Side-chain replacements in a minibinder against a YceI family protein

The target, a YceI family protein from Exilibacterium tricleocarpae: MKASWIKRICAMVALVATAGTAAADWQLDPSQSALYFASVKSDTIGEIHAFKTISGTMTKDGQVELLIDLASVETSIPIRNSRMKDMLFEVAKFPQARVSAKVDYPRFNQLGAGESLTQALSIDLELHDRRQTLQTEVQAVKLAGDRILVTAVRPILLNTGDFGLTEGVEKLRAIVQLPSISPMVPITINLVFARHTAP

The starting minibinder, 83 residues long: SKEGEKEMEKLLEEIGKYLPPEFHEKMKEAYEEYKRQGGKHGHNLREQFLLIAFSEKEKYPDADSSEIEKILNKMVKVVDANQ

Predicted starting complex, target first:
């Protein structure tokens, strides 16, 4: 009889502790965040494109997840947006890119306003029908209002061939009668994370 | 140029005889935007013409694509010459 009461109390304590570790501590503010990528056509014509819909979280164990809605691609030419969605990204099959990384959460959480840190990161990128690990370095700057700005220290370089995108790039190149479209894609990010707190 | 502009307007009128109205309007809109921007983004106009024509061919595969392609190739040459 006494043993059953002790087991019930221990189970309740264990459940509370487990629940407390699952919540996201930081959430991406999409209105203050941006992801841009560049394309080069005919060797000399550079253009900047964006994904307009991104989301993300950072948990207390330092796990960062970003989701990029590939249907939100914006090239300033609506018909090109449509063709990239259906022929390059194949968004009906692969609607999102996913980025996963682990940060040193105690260092990020200790930042005071105006302070910064850098961290080398190994990021896992799922894009199209492939998953690759990329090496990068990020800078985090603590902002007012319990926010952190995260940037890549240098542009991230992506090769479309590493993600099964070669056929889609070739189809688009042929349709628009270009001599070339570069497989090398520079990427920049500016991500603002806000602490998830009720006012 | 004014000579290139007059030639393009003739070609846009001519290709309209073979295009569904939806795609013809998209080509005209692309050309008017190109002109509003001072004729400085010919590579974007060229791409729009080609992507719109591809969309017409995809939706209406039995259309007389040889006439569309012939006129389209002339339009592309006018854009390229104006750059």
């Amino acid at each position: 009889m006494k043993a059953s009461w002790i087991k019930r109390i221990c189970a309740m304590v264990a459940l509370v502790a487990t629940a407390g570790t699952a919540a996201a501590d930081w959430q991406l503010d999409p209105s203050q965040s941006a992801l841009y990528f560049a394309s080069v056509k005919s060797d000399t014509i550079g253009e900047i494109h964006a994904f307009k819909t991104i989301s993300g979280t950072m948990t207390k164990d330092g796990q960062v997840e970003l989701l990029i809605d590939l249907a939100s691609v914006e090239t300033s030419i609506p018909i090109r947006n449509s063709r990239m969605k259906d022929m390059l990204f194949e968004v009906a099959k692969f609607p999102q890119a996913r980025v996963s990384a682990k940060v040193d959460y105690p260092r990020f959480n200790q930042l005071g306003a105006g302070e910064s840190l850098t961290q080398a990161l190994s990021i896992d990128l799922e894009l199209h029908d492939r998953r690759q690990t990329l090496q990068t370095e990020v800078q985090a700057v603590k902002l007012a209002g319990d926010r952190i700005l995260v940037t890549a220290v240098r542009p991230i370089l992506l090769n479309t061939g590493d993600f099964g995108l070669t056929e889609g790039v070739e189809k688009l190149r042929a349709i628009v009668q270009l001599p070339s479209i570069s497989p090398m894609v520079p990427i920049t990010i500016n991500l603002v994370f806000a602490r998830h707190t009720a006012p | 140029s004014k000579e290139g502009e007059k030639e393009m307007e003739k070609l846009l009128e001519e290709i309209g005889k073979y295009l569904p109205p939806e795609f013809h309007e998209k080509m005209k809109e692309a050309y008017e935007e190109y002109k509003r921007q001072g004729g400085k983004h010919g590579h974007n106009l060229r791409e729009q013409f080609l992507l719109i024509a591809f969309s017409e061919k995809e939706k209406y595969p039995d259309a007389d694509s040889s006439e569309i392609e012939k006129i389209l190739n002339k339009m592309v040459k006018v854009v390229d010459a104006n750059q």

The target's site combines charged residues (K41, E47, R80, R83), hydrophobic ones (I45, I77, I79, M87, I175, V176, L178) and the polar Q177. The binder meets it mainly with helix 3. All structures here are computed, and every verdict on binding comes from a predicted interface score, not a measurement. Each round alters the incumbent, the best design so far, so replacements always refer to the binder.

Round 1. Q: N73, on helix 4, grazes target Q177. What does N73→Q do?

A: It brings a large predicted gain and enters the incumbent. Q73 still only grazes Q177, while binder N44 gains hydrogen bonds to target K41 and E47, and binder L51 loses contact with target R83. The new bonds may help, but the local contact does not explain the gain.

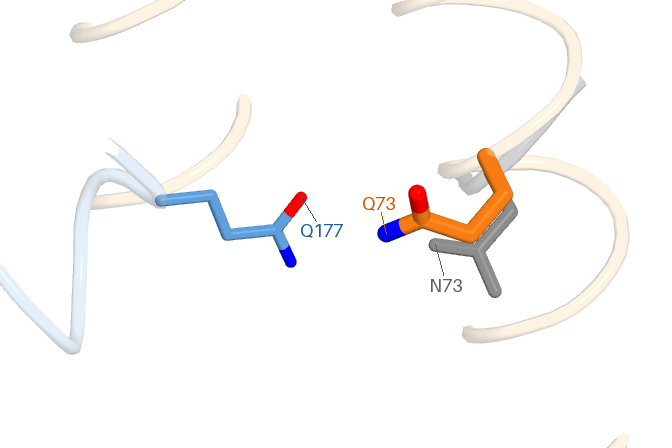
N73→Q beside target Q177, with the old side chain gray, the new one orange and the target blue. Dashes in these pictures mark polar contacts in a single prediction; the text follows the consensus of the predictions, so the two can differ.

Round 2. Q: Binder E47 forms salt bridges with target K41 and R80, touches V176 and lies near the target's own E47. How does E47→D fare?

A: Predicted binding is much weaker, and glutamate stays. The variant cannot be placed reliably. Aspartate is one methylene shorter and may be unable to reach both positive partners.

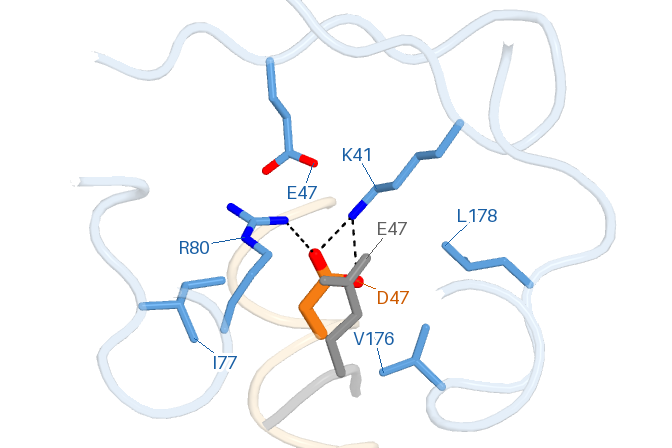
Binder E47→D among target K41, E47, R80 and V176.

Round 3. Q: N44 hydrogen-bonds to target K41 and E47, R46 bonds to the target backbone at V176 and Q177, and L51 rests against target I79, R80 and V176. What follows from N44→M/R46→H/L51→D?

A: The set is computed to be highly unfavorable and is dropped. No dependable complex emerges. Lost hydrogen bonds and a charge in a largely hydrophobic patch are plausible causes that cannot be separated.

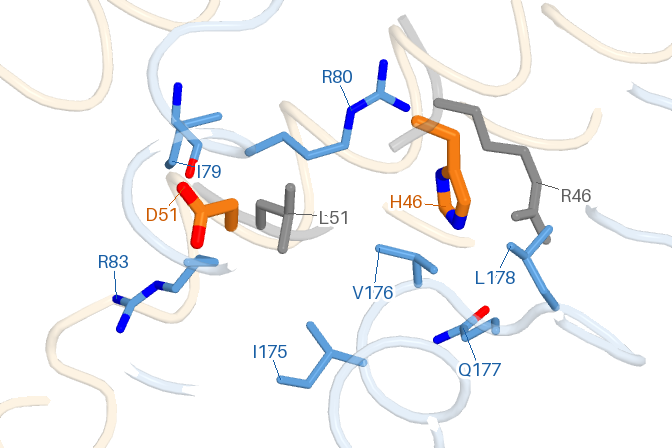
L51→D and R46→H, overlaid on the earlier pose, near target I79, R80, V176 and Q177.

Round 4. Q: H41, in a loop, has no lasting target contact, and L50 lies against target V176 and Q177. What is the effect of H41→N/L50→F?

A: It is a predicted loss, so neither is kept. N41 stays unengaged and F50 keeps leucine's partners. Binder L51 and S55 gain packing against target R83, and E69 bonds to target Q177. However, R46 loses its bond to the target's V176 backbone and F54 leaves target R83 and M87, which may outweigh those additions.

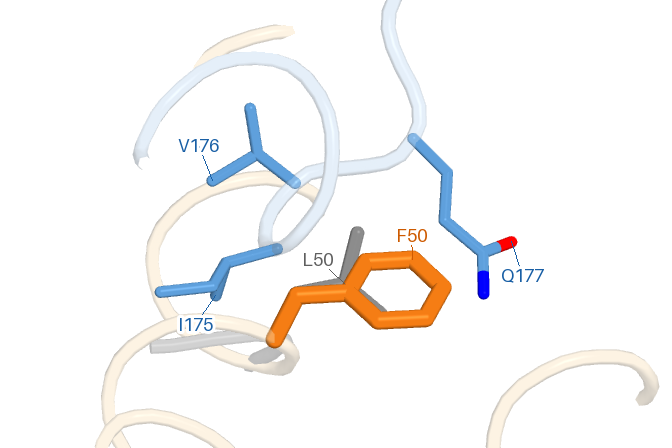
L50→F beside target I175, V176 and Q177.

Round 5. Q: Binder E47 bridges target K41 and R80, L50 touches target V176 and Q177, and F54 covers target R83, M87 and I175. How does E47→D/L50→S/F54→Q compare?

A: It is far inferior by the score, and the incumbent stands. Its placement is uncertain. Making two hydrophobic residues polar probably costs packing, although E47→D alone already gives a large predicted loss.

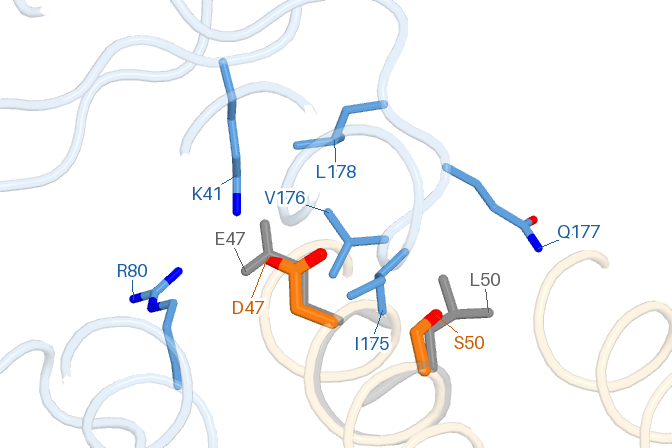
E47→D and L50→S, overlaid on the earlier pose, near target K41, R80, V176 and Q177.

Round 6. Q: L50 sits against target V176 and Q177. What does L50→F do alone?

A: It gives a large predicted loss and is discarded. Contacts shift as in round 4, suggesting that the bulkier ring unsettles binder R46 and F54. They do not explain why the loss is milder with H41→N.

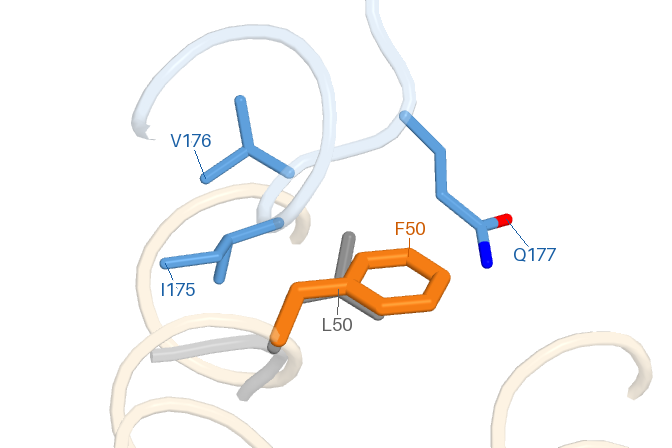
L50→F with target I175, V176 and Q177.

Round 7. Q: E58 forms a salt bridge with target R83. What happens with E58→Q?

A: Predicted binding is far weaker, so E58 remains. No reliable binding arrangement is found. Glutamine has similar size but no charge, which points to the charge as the useful feature.

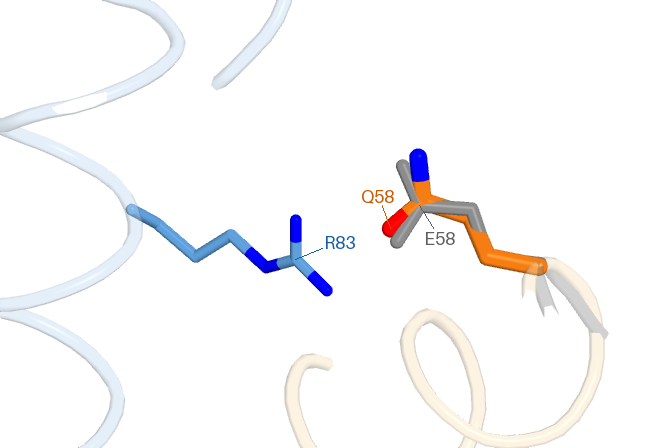
E58→Q, overlaid on the earlier pose, beside target R83.

Round 8. Q: I52 leans on target I79. What comes of I52→V?

A: Predicted binding is essentially unchanged, and the incumbent keeps isoleucine. The smaller valine only brushes I79, so close packing here seems to contribute little.

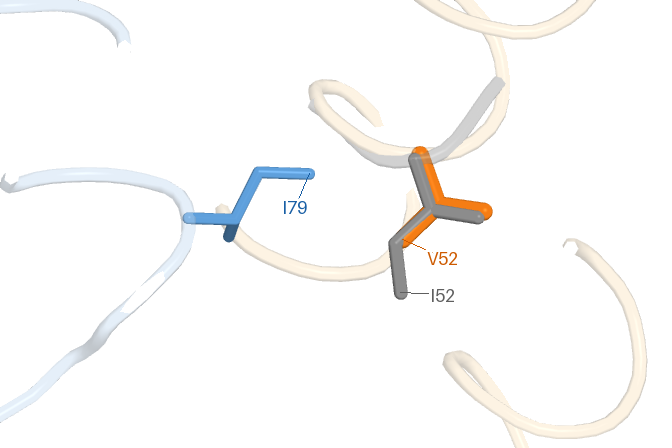
I52→V beside target I79.

Round 9. Q: N44 hydrogen-bonds to target K41 and E47 and touches I77. How does N44→K fare?

A: It is computed to be strongly unfavorable and is not adopted. Lysine keeps the I77 contact but loses the hydrogen bonds, and binder F54 parts from target M87. A long, positive side chain probably fits poorly near target K41 and R80.

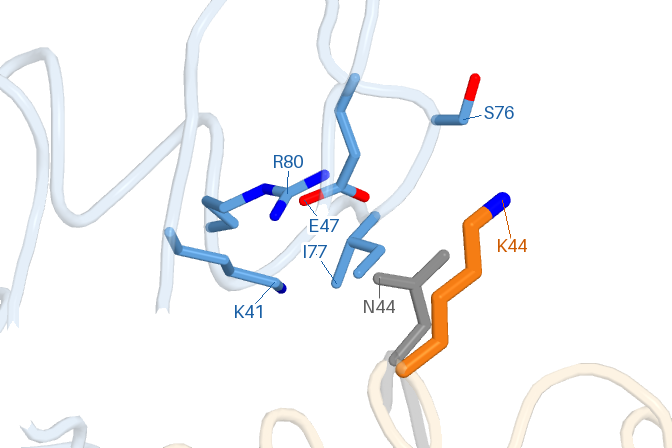
N44→K among target K41, E47, I77 and R80.

Round 10. Q: L50 touches target V176 and Q177, F54 covers target R83, M87 and I175, and S55 hydrogen-bonds to that same arginine. What does L50→N/F54→Y/S55→V yield?

A: A large predicted loss leaves the incumbent in place. N50 and Y54 keep the old partners, N50 adds a hydrogen bond to Q177, and binder L51 reaches R83. V55 touches target I79 and R83 but cannot supply serine's hydrogen bond. That missing bond, or added polarity against hydrophobic residues, may be responsible.

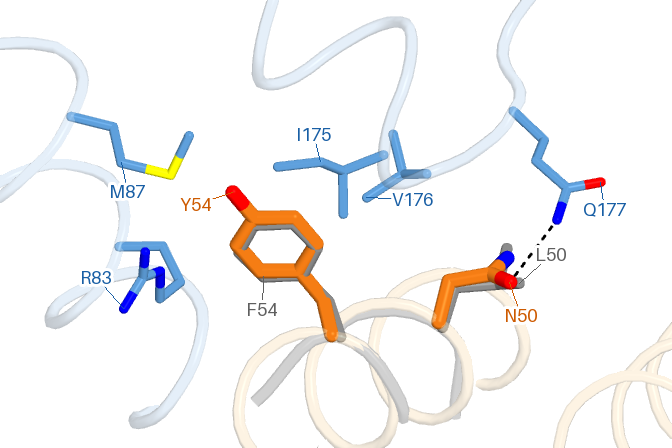
F54→Y and L50→N near target R83, M87, I175, V176 and Q177.

Round 11. Q: Binder E47 pairs with target K41 and R80, while I52 touches target I79. What about E47→W/I52→F?

A: By the score, the pair is far inferior and is set aside. The model settles on no trustworthy pose. Tryptophan removes the negative charge, and either ring could crowd the interface.

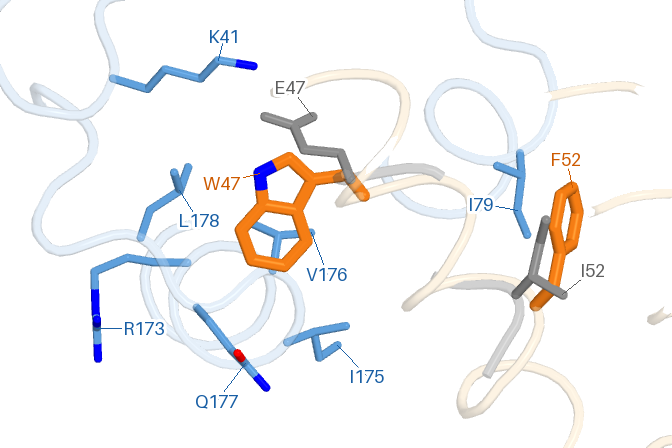
E47→W/I52→F, overlaid on the earlier pose, near target K41, I79, V176 and L178.

Round 12. Q: L50 contacts target V176 and Q177, and S55 hydrogen-bonds to target R83. What results from L50→F/S55→D?

A: Predicted binding is stronger, and both join the incumbent. F50 keeps leucine's partners, while D55 forms a salt bridge with R83 and touches target I79. Binder R46 and F54 retain their contacts. Only S55→D separates this variant from round 6, so it accounts for the reversal, plausibly by anchoring the helix to R83. Whether F50 itself helps is untested.

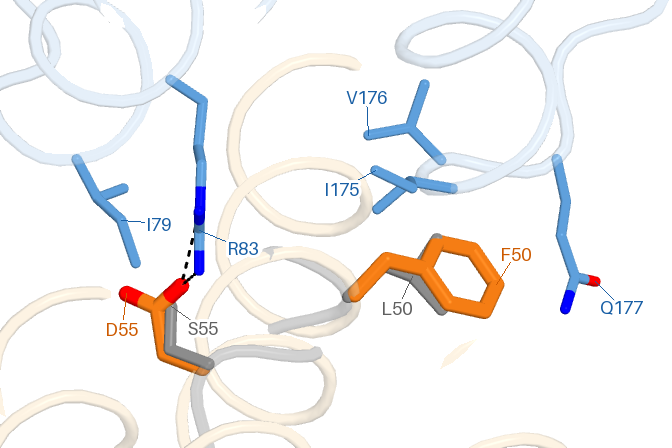
L50→F/S55→D near target I79, R83, V176 and Q177.

Round 13. Q: Binder E47 still bridges target K41 and R80 near target E47, while I71 and M75 on helix 4 make no persistent target contact. How does E47→D/I71→T/M75→L compare?

A: It is computed to be favorable, and all three carry forward. D47 keeps the K41 salt bridge and touches target V176, giving up the R80 bridge but also the close approach to target E47. Reduced repulsion may help. The contrast with round 2 could reflect F50 and D55 or the helix 4 replacements, so no single change earns the credit.

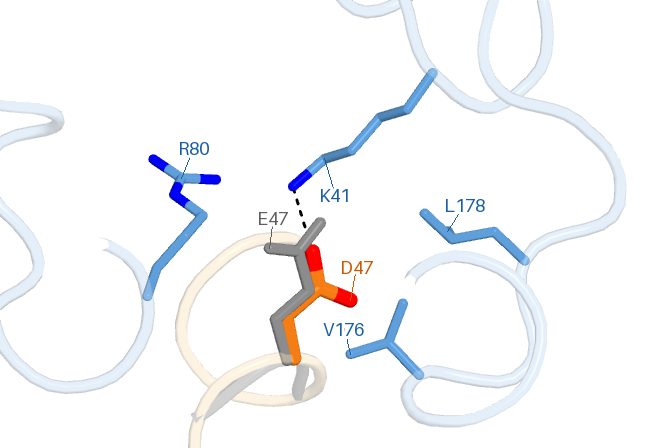
E47→D among target K41, R80, V176 and L178.

Round 14. Q: Q48 touches target I77, E58 pairs with target R83, and Q73 now hydrogen-bonds to target Q177. What does Q48→I/E58→S/Q73→N do?

A: Predicted binding is much weaker, and the incumbent holds. The bound arrangement is uncertain. Rounds 1 and 7 make the replacements at 73 and 58 likely causes, while the effect of Q48→I is unknown.

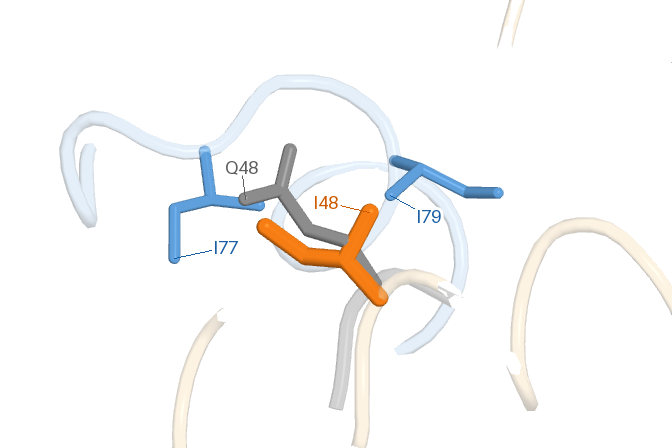
Q48→I, overlaid on the earlier pose, beside target I77 and I79.

Round 15. Q: D47 pairs with target K41 and touches V176, and E58 pairs with target R83. What follows from D47→Y/E58→W?

A: The predicted loss is large, and neither is retained. No convincing complex forms in the model, probably because bulky, neutral rings cannot replace the salt bridges.

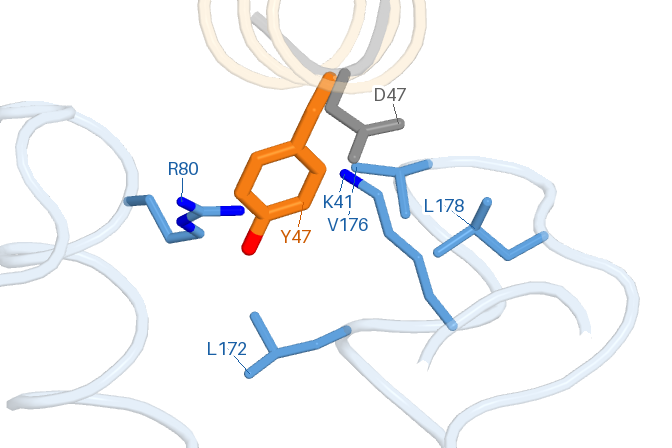
D47→Y, overlaid on the earlier pose, near target K41, R80 and V176.

The best design is the round 13 incumbent, N73→Q/L50→F/S55→D/E47→D/I71→T/M75→L. It is far superior to the start by the score, and its interface is confidently predicted.

Its sequence: SKEGEKEMEKLLEEIGKYLPPEFHEKMKEAYEEYKRQGGKHGHNLRDQFFLIAFDEKEKYPDADSSEIEKTLQKLVKVVDANQ

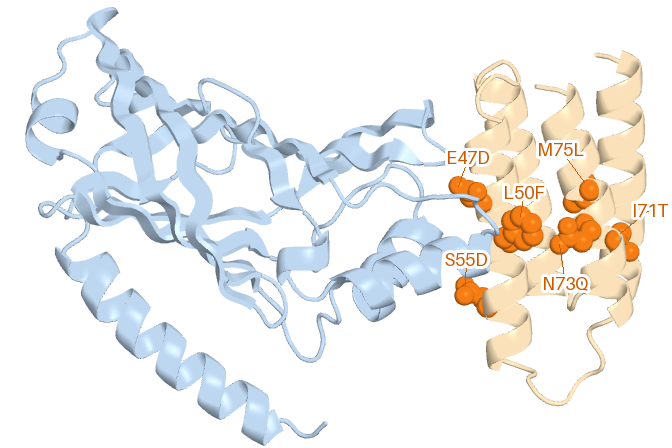
The final complex, with the target pale blue, the binder pale orange and side chains that differ from the start as orange spheres.

The predictions favor a helix that offers acidic side chains to the target's positive ones: binder position 47 to K41, and positions 55 and 58 to R83. Whether glutamate or aspartate suits 47 depends on the rest of the binder. Hydrophobic binder residues lie between them, with L51 against target I79 and V176, and F54 against target M87 and I175. Position 50 takes leucine, or phenylalanine when D55 accompanies it, and 52 tolerates valine.

Around this core, the favored design has N44 hydrogen-bonding to target K41, E47 and R80, H43 to target K41, R46 to the target's V176 backbone, and Q73 to target Q177. The predictions disfavor removing the charge at 58, placing lysine at 44, and using F50 without D55. Aromatic rings at 47 and polar replacements at 50, 51 or 54 also look unfavorable, though that evidence comes only from combined replacements.